# Fitting a nanobody to a DUF3786 domain

A surface that mixes exposed hydrophobic side chains with acidic ones poses a double problem. A binder must cover the nonpolar groups closely while leaving the nearby carboxylates in contact with water or a polar partner. The DUF3786 domain-containing protein from Dehalococcoides presented such a site to a nanobody.

Target sequence: MINSGEGFRLPDQRNFELATQRTLELNRSRFLATQDFNKICQNSGAVFQPPFIQLEYFGFKVKVDTRNAAVTSPDTDLSLREEALILHYLLKADRTPVLHEQISFKELPEGANYQPVFYNRVLKGLIALYTADKAKLSLSALSLGGKKTDQADMSFLFQALPRLPLWLVFWQGDDEFPPEGNIIFDRSISHYLDTEAITEICQNLGHRLSQKTP

Starting nanobody: EVQLLESGGGEVQPGGSLRLSCAASGFDFILYHMSWYRQAPGKQREWVSYIRVDGRTKYAESVKGRFTISRDNAKNTLYLQMSSLRAEDTAVYYCAKHKPGGPPGSNNDKLDVWGQGTLVTVKP

Predicted complex (target, then binder):
């Protein structure tokens, strides 16, 4: 779709899957049209070893073939959404350094308006994992490459993409208030992903954490 | 260096209103629960209100319905909107940051850092 008047159809589930495929094909076309893969790697923190761009995604090794934009990993199966997200990251990255200012989803562009969606699709499930078994969640976070940090009541740093740290944080409840959780970003994150893609990468983290809790 | 700077205090007639502010710096404000405390002359410091990182609030019975705590994470600022003020509300009001890693609570042993305070005087 060209942004000059052609709309994206709001899907049922099958239409949503087709929209994901269209997004991936668009990102592939844009990636293949790039003039300078060295610049993409400098901007994103990926490594160019022709014909491949190499990076890590939550600690999984990923390579992107510059000849056909295929996104693969020897370590894990990537969903179509994850493939599209990785290409989006590579195309959007601008080398902005970590700004050392932590923000939540509400502080993202339009984040306050989309906070209920972010809560329902991301935070609710994470809080449920924490509430059910903190020790099990901690083991799952470590197995997915998270590093324990000294913040909140329990927290983990995930290097989701080379220039994209995420902090998964939790606060225990008491006799009056339930436990809470959040994902915290560096203020630089909007230089690498738009707000919808930030929701997607956080949702992917939650999904992978739930699968690692045997 | 963690700093909490209260402002907005002053003299007010009974039934009046004031809004206190607390500017926070030197820590990641969005990660910590915050409180207001007050200390009247000759009395022990007492808890007034508490706000969690998720925005849920709790109030001392003596101020419930009259005071509203809020936070603005983008501005790293905590607020206390006070209304229907009474002579018994006369005190120095303190902003406080809660300790990391502990359960939230309403007593002094949950607190990490205090501000310098701002004086509220309600005329008799």
């Amino acid at each position: 779709m060209i942004n000059s008047g052609e709309g994206f159809r709001l899907p049922d589930q099958r239409n949503f899957e087709l929209a994901t495929q269209r997004t991936l094909e668009l990102n592939r076309s844009r990636f293949l049209a790039t003039q300078d893969f060295n610049k993409i790697c400098q901007n994103s923190g990926a490594v160019f070893q022709p014909p491949f761009i190499q990076l890590e995604y939550f600690g999984f090794k990923v390579k992107v073939d510059t000849r056909n934009a295929a996104v693969t990993s020897p370590d894990t199966d990537l969903s179509l959404r994850e493939e599209a997200l990785i290409l989006h990251y590579l195309l959007k990255a601008d080398r902005t350094p970590v700004l050392h200012e932590q923000i939540s989803f509400k502080e993202l562009p339009e984040g306050a308006n989309y906070q209920p969606v972010f809560y329902n699709r991301v935070l609710k499930g994470l809080i449920a994992l924490y509430t059910a078994d903190k020790a099990k969640l901690s083991l799952s976070a470590l197995s997915l490459g998270g590093k324990k940090t000294d913040q909140a009541d329990m927290s983990f740093l995930f290097q989701a993409l080379p220039r994209l740290p995420l902090w998964l944080v939790f606060w225990q409840g008491d006799d009056e208030f339930p436990p809470e959780g959040n994902i915290i970003f560096d203020r630089s994150i909007s230089h690498y992903l738009d707000t919808e893609a930030i929701t997607e990468i956080c949702q992917n983290l939650g999904h992978r954490l739930s699968q690692k809790t045997p | 260096e963690v700093q909490l700077l209260e402002s907005g205090g002053g003299e007010v007639q009974p039934g009046g209103s004031l809004r206190l502010s607390c500017a926070a710096s030197g820590f990641d404000f969005i990660l910590y629960h915050m409180s207001w405390y007050r200390q009247a002359p000759g009395k022990q410091r007492e808890w007034v209100s508490y706000i969690r990182v998720d925005g849920r609030t709790k109030y001392a019975e003596s101020v419930k319905g009259r005071f509203t705590i809020s936070r603005d994470n983008a501005k790293n600022t905590l607020y206390l909107q006070m209304s229907s003020l009474r002579a018994e509300d006369t005190a120095v009001y303190y902003c406080a940051k809660h300790k990391p890693g502990g359960p939230p609570g309403s007593n002094n042993d949950k607190l990490d850092v205090w501000g310098q305070g701002t004086l509220v005087t309600v005329k008799p």

All structures here were computer models, and the effects on binding were calculated from them rather than measured. Residues are numbered sequentially along each chain, not by an antibody scheme.

At the start, the binder's CDR1 loop lay against target Ile103, Trp171 and Ile184, while CDR2 met target Trp171, Glu176, Phe177 and Glu180, and CDR3 reached target Asp174. Each mutant was made from, and compared with, the best design so far, called the parent.

## Gly102 to Tyr

Should the binder carry Gly102 to Tyr, its affinity was predicted to fall. This CDR3 glycine had only grazed target Asp153 and Gln172, and the mutant could not be placed reliably on the target. The loop may have needed glycine's small size or flexibility, but no contacts were available to confirm this.

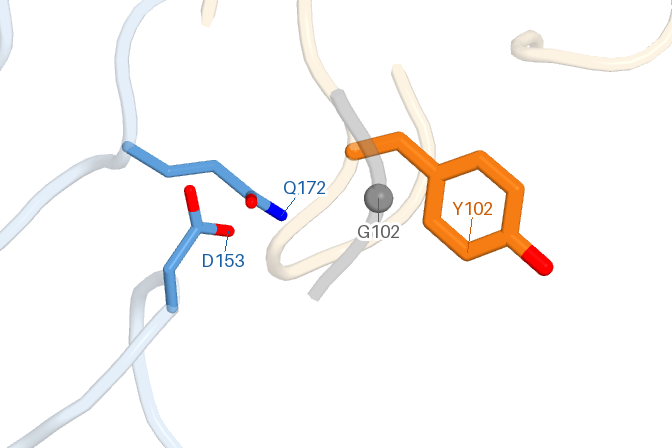
Gly102 to Tyr, laid onto the parent's pose near target Asp153 and Gln172, with the old side chain gray, the new one orange and target residues blue. These views use one predicted model apiece and draw its polar contacts as dashes; some don't hold up in repeat predictions, and the text doesn't count them.

## Val53 to Ile

The Val53 to Ile mutant was predicted to bind more weakly than the parent. The CDR2 valine had rested against target Trp171. An extra carbon may have crowded that contact, although the mutant gave no dependable pose in which to check.

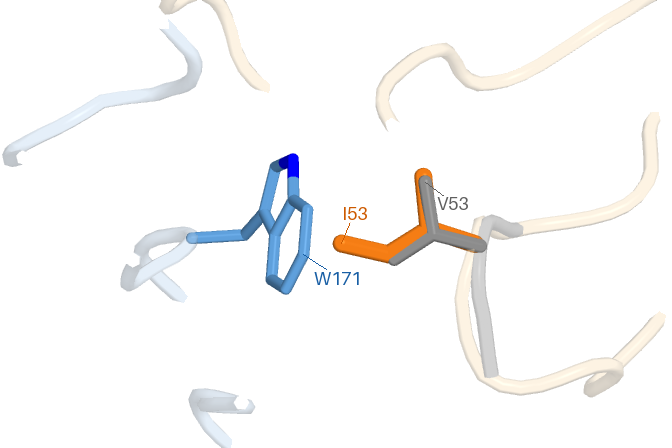
Val53 to Ile, laid onto the parent's pose beside target Trp171.

## Asp28 to Thr

With Asp28 to Thr, predicted binding was far better, and the mutant became the parent. The CDR1 aspartate had merely brushed target Gln102 and Gln151, whereas threonine lay against Gln102 and hydrogen-bonded to it. Binder Ile30 exchanged target Ile184 for Ser104, and binder Leu31 gained target Val169. Threonine probably suited this spot because it offers a hydrogen bond without the cost of stripping water from a charge.

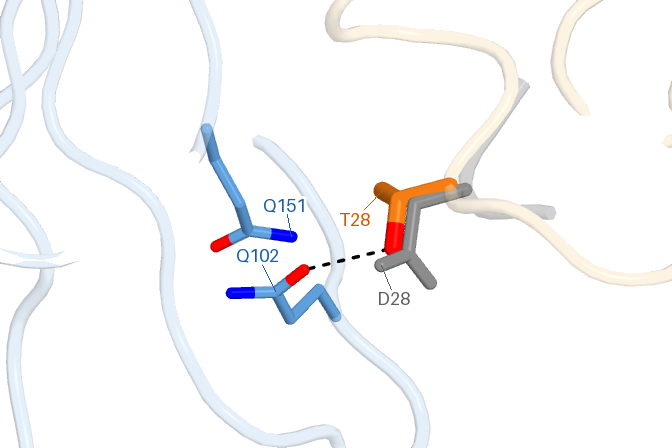
Asp28 to Thr, with target Gln102 and Gln151.

## Ile30 to Ser

If the binder carried Ile30 to Ser, its affinity was expected to drop. The CDR1 isoleucine had fitted against target Ile103 and Ser104. Serine made no lasting contact, and binder Leu31 lost target Val169. The small polar side chain was probably unable to cover this patch.

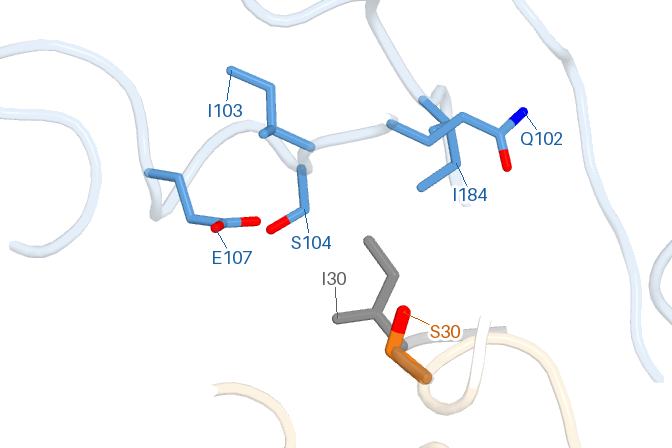
Ile30 to Ser, with target Gln102, Ile103, Ser104, Glu107 and Ile184.

## Lys58 to Pro

On evaluation, Lys58 to Pro gave weaker computed binding than the parent. The CDR2 lysine had lain along target Glu176 and Phe177, but proline reached only Phe177. Removing a positive charge beside an acidic loop may have contributed, as may proline's constraint on the backbone.

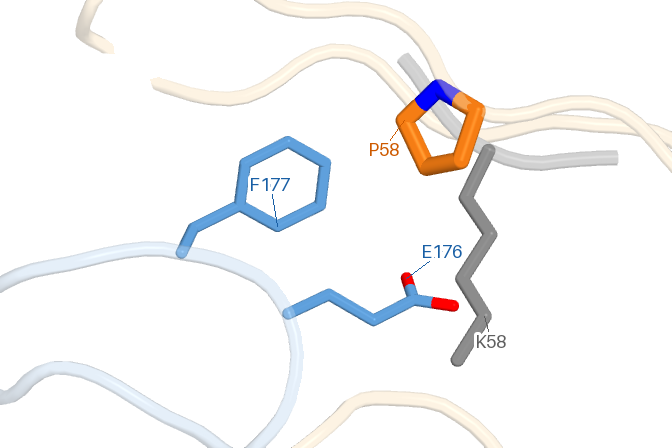
Lys58 to Pro, with target Glu176 and Phe177.

## Asp54 to Gly

Under Asp54 to Gly, modelled binding improved, and the mutation was carried forward. The CDR2 aspartate had pressed against target Glu180, bringing two negative charges together. Glycine instead hydrogen-bonded to Glu180 through its backbone.

Binder Arg52 gained a salt bridge with Glu180 and moved its hydrogen bond from the target backbone at Pro178 to that at Gln172. Binder Gly102 gained a backbone hydrogen bond to target Asp153, while binder Lys58 lost target Phe177. Relief of the repulsion plausibly allowed this rearrangement.

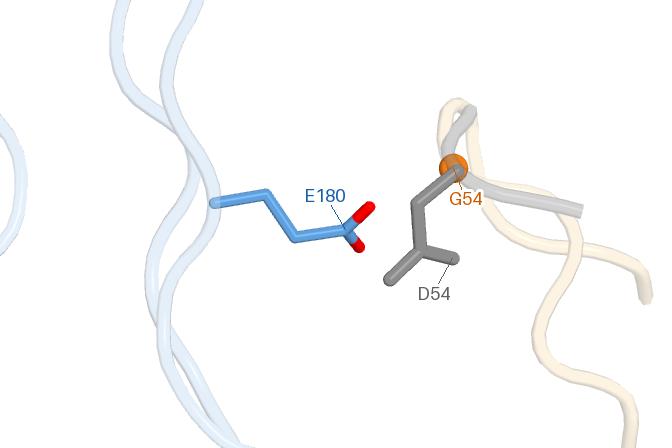
Asp54 to Gly, with target Glu180.

## Val53 to Leu

Should the binder carry Val53 to Leu, its affinity was predicted to fall steeply. Leucine still touched target Trp171, but binder Leu31 lost its backbone hydrogen bond to that residue and binder His33 lost contact with it. The bond from binder Arg52 to target Gln172 also disappeared. The larger side chain apparently displaced its neighbors, a cost that a new contact between binder Pro100 and target Gln151 did not repay.

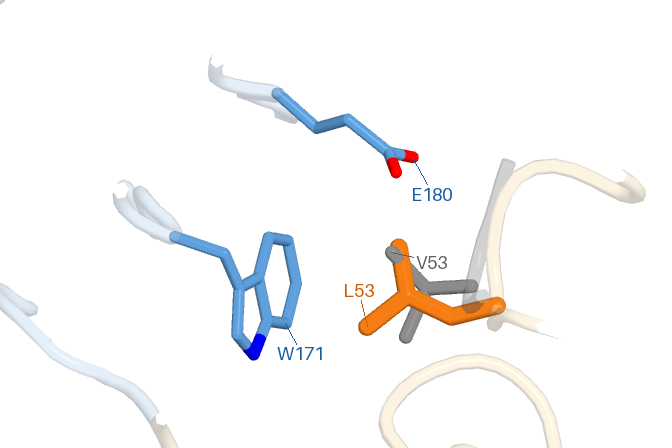
Val53 to Leu, with target Trp171 and Glu180.

## Pro104 to Tyr

The Pro104 to Tyr mutant was computed to bind about as strongly as the parent, which was retained. The CDR3 proline had skimmed target Asp174, whereas tyrosine hydrogen-bonded to target Asp153. Binder Lys58 gained a salt bridge with target Asp175, and binder Gly101 a backbone hydrogen bond to target Gln172. However, binder Gly102 and Pro103 lost target Asp153 and Asp174, respectively, so the changes may have cancelled.

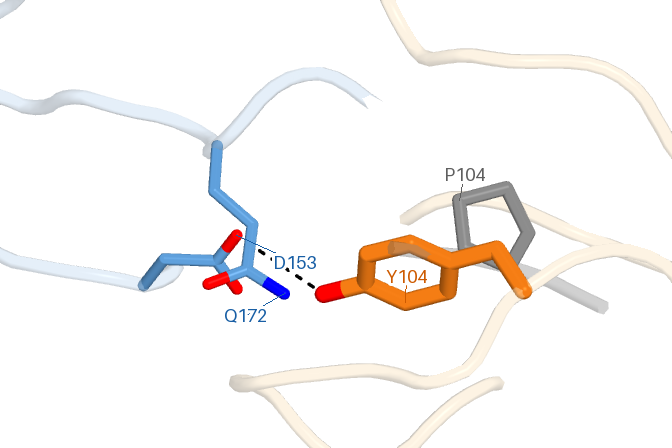
Pro104 to Tyr, with target Asp153 and Gln172.

## Arg52 to Lys

With Arg52 to Lys, predicted binding was far worse. Lysine preserved this CDR2 position's contact with target Phe177 and salt bridge with Glu180, but not its hydrogen bond to the Gln172 backbone. Binder Gly101 and Pro103 also lost target Asp153 and Asp174, respectively. Charge alone seemed insufficient, perhaps because arginine's broad guanidinium group can engage several partners at once.

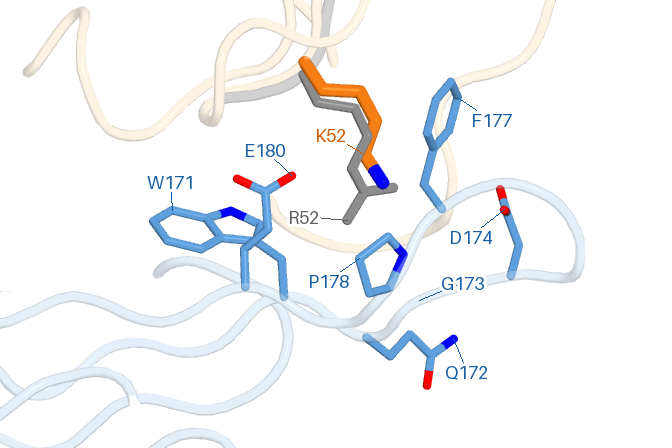
Arg52 to Lys, with target residues including Gln172, Phe177 and Glu180.

## Pro100 to Lys

If the binder carried Pro100 to Lys, its affinity was expected to rise, and this mutant became the parent. The CDR3 proline had touched target Ala152. Lysine instead stretched along target Asp150 and Gln151 and formed a salt bridge with Asp150. These gains apparently outweighed the loss of a backbone hydrogen bond from binder Gly101 to target Asp153.

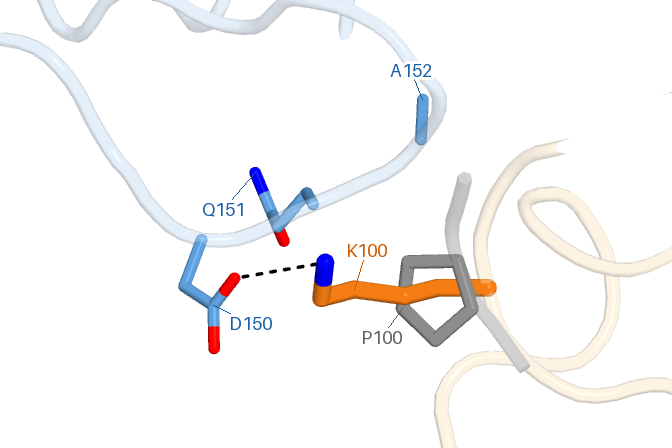
Pro100 to Lys, with target Asp150, Gln151 and Ala152.

## Val53 to Leu in the Lys100 parent

Evaluated in the new parent, Val53 to Leu again gave much weaker predicted binding. Leucine kept contact with target Trp171, but the same interactions of binder Leu31, His33 and Arg52 were lost. The repetition suggested a local problem of fit that the CDR3 mutation had not relieved.

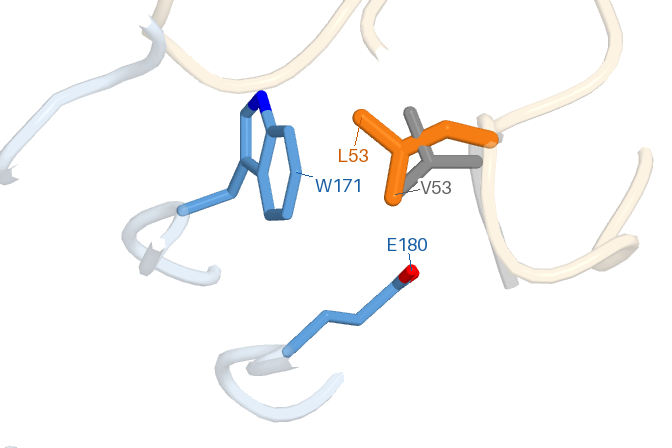
Val53 to Leu, shown beside target Trp171 and Glu180.

## Lys100 to Val

Under Lys100 to Val, modelled binding was far worse. Valine gave up target Asp150 and Gln151 and touched Ala152, as proline had, while binder Lys58 regained target Phe177. Since neither short nonpolar residue engaged Asp150, lysine's advantage probably lay in its reach and charge.

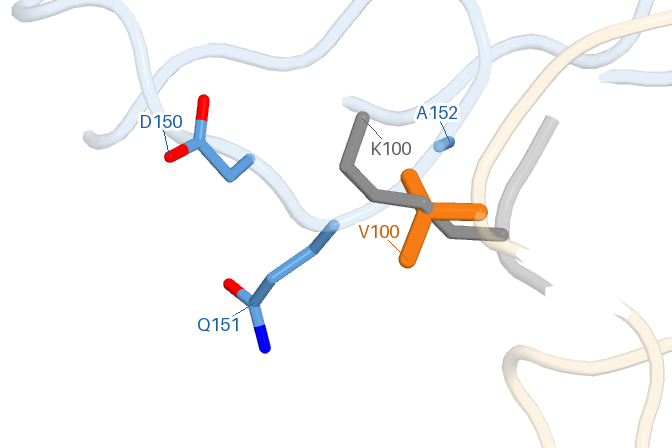
Lys100 to Val, with target Asp150, Gln151 and Ala152.

## Arg56 to Phe

Should the binder carry Arg56 to Phe, its affinity was predicted to hold roughly steady, and the mutation was not kept. The CDR2 arginine had rested on target Phe177 and Pro178. Phenylalanine did likewise and also touched Glu180. Arginine formed no salt bridge in this parent, which may explain why its charge was dispensable.

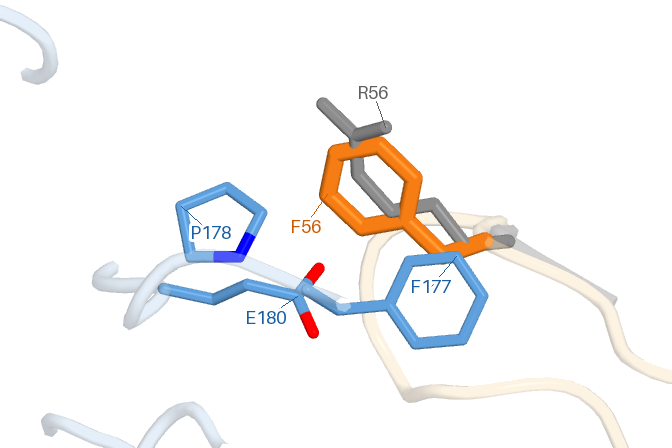
Arg56 to Phe, with target Phe177, Pro178 and Glu180.

## Ile30 to His

The Ile30 to His mutant was computed to bind far more weakly than the parent. Isoleucine had contacted target Ile103, Ser104 and Ile184, of which histidine kept only Ile103. Binder Thr28 lost its hold on target Gln102, and binder Leu31 lost target Gln151. Like serine, the polar ring seemed a poor substitute for an aliphatic chain, and it disturbed more of CDR1.

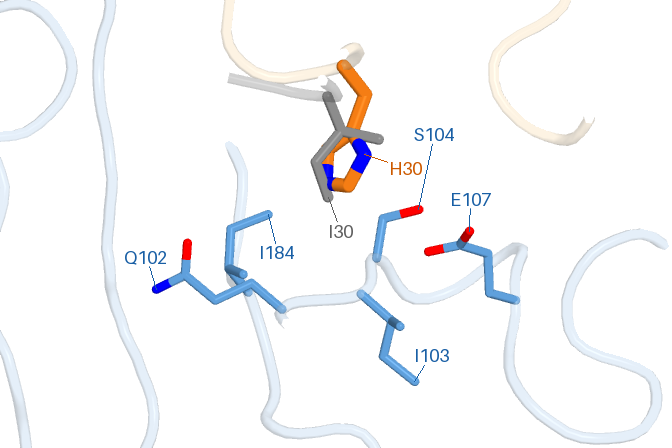
Ile30 to His, with target Gln102, Ile103, Ser104, Glu107 and Ile184.

## Arg56 to Leu

With Arg56 to Leu, predicted binding was essentially unaffected, and the parent stayed. Leucine kept target Phe177 but not Pro178, and binder Pro103 lost target Gln172. All three residues examined at position 56 touched Phe177, which may have been enough.

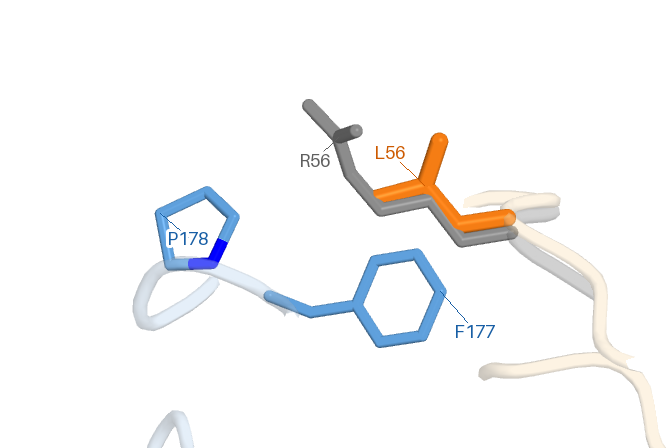
Arg56 to Leu, with target Phe177 and Pro178.

## Gly101 to Phe

If the binder carried Gly101 to Phe, its affinity was expected to drop sharply. The CDR3 glycine had scarcely met target Ala152 and Asp153. Phenylalanine settled against target Asp153 and Gln172, but binder Lys100 lost its packing against target Asp150, and binder Pro103 lost target Gln172 and Asp174. The ring probably made its own contacts by pushing the loop out of place.

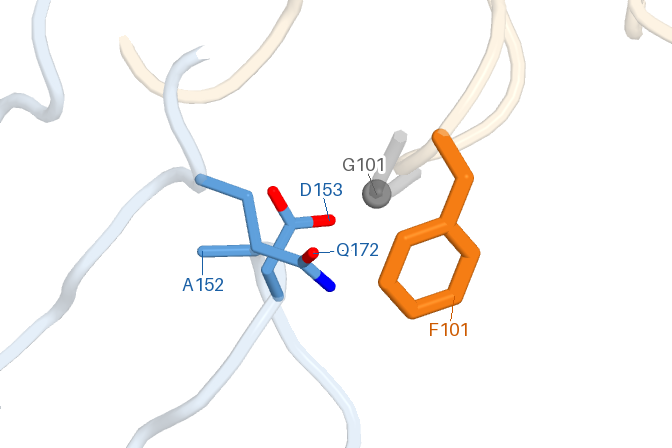
Gly101 to Phe, with target Ala152, Asp153 and Gln172.

## Asp28 to Thr, Asp54 to Gly and Pro100 to Lys together

The best design carried these three mutations. Its interface was modelled with confidence, and it was predicted to bind far better than the starting nanobody.

Final sequence: EVQLLESGGGEVQPGGSLRLSCAASGFTFILYHMSWYRQAPGKQREWVSYIRVGGRTKYAESVKGRFTISRDNAKNTLYLQMSSLRAEDTAVYYCAKHKKGGPPGSNNDKLDVWGQGTLVTVKP

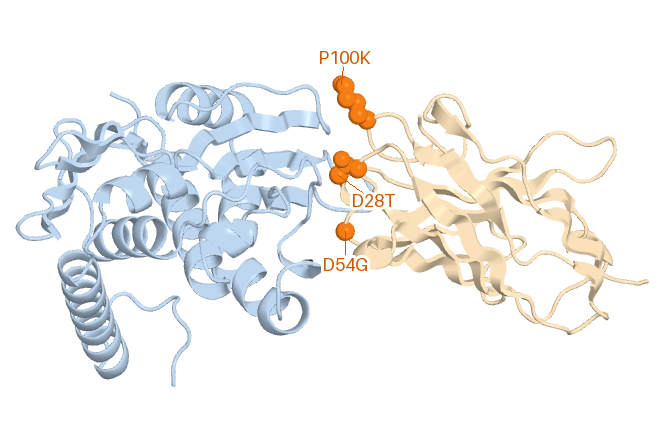
The whole final complex, with the target pale blue, the binder pale orange and the side chains that differ from the start as orange spheres.

For this target, the predictions favored a closely fitted nonpolar center, with binder Ile30 against target Ile103 and Ile184, and binder Leu31, His33 and Val53 around target Trp171. At its edges they favored a neutral hydrogen-bonding residue at binder position 28 for target Gln102, arginine at 52 and glycine at 54 for target Glu180, and a long positive side chain at 100 for target Asp150. Lysine was preferred to proline at binder position 58, beside target Glu176, whereas position 56 accepted arginine, phenylalanine or leucine.

The predictions disfavored aspartate at binder positions 28 and 54, polar replacements at 30, lysine at 52, side chains larger than valine at 53, and aromatic rings in place of the glycines at 101 and 102.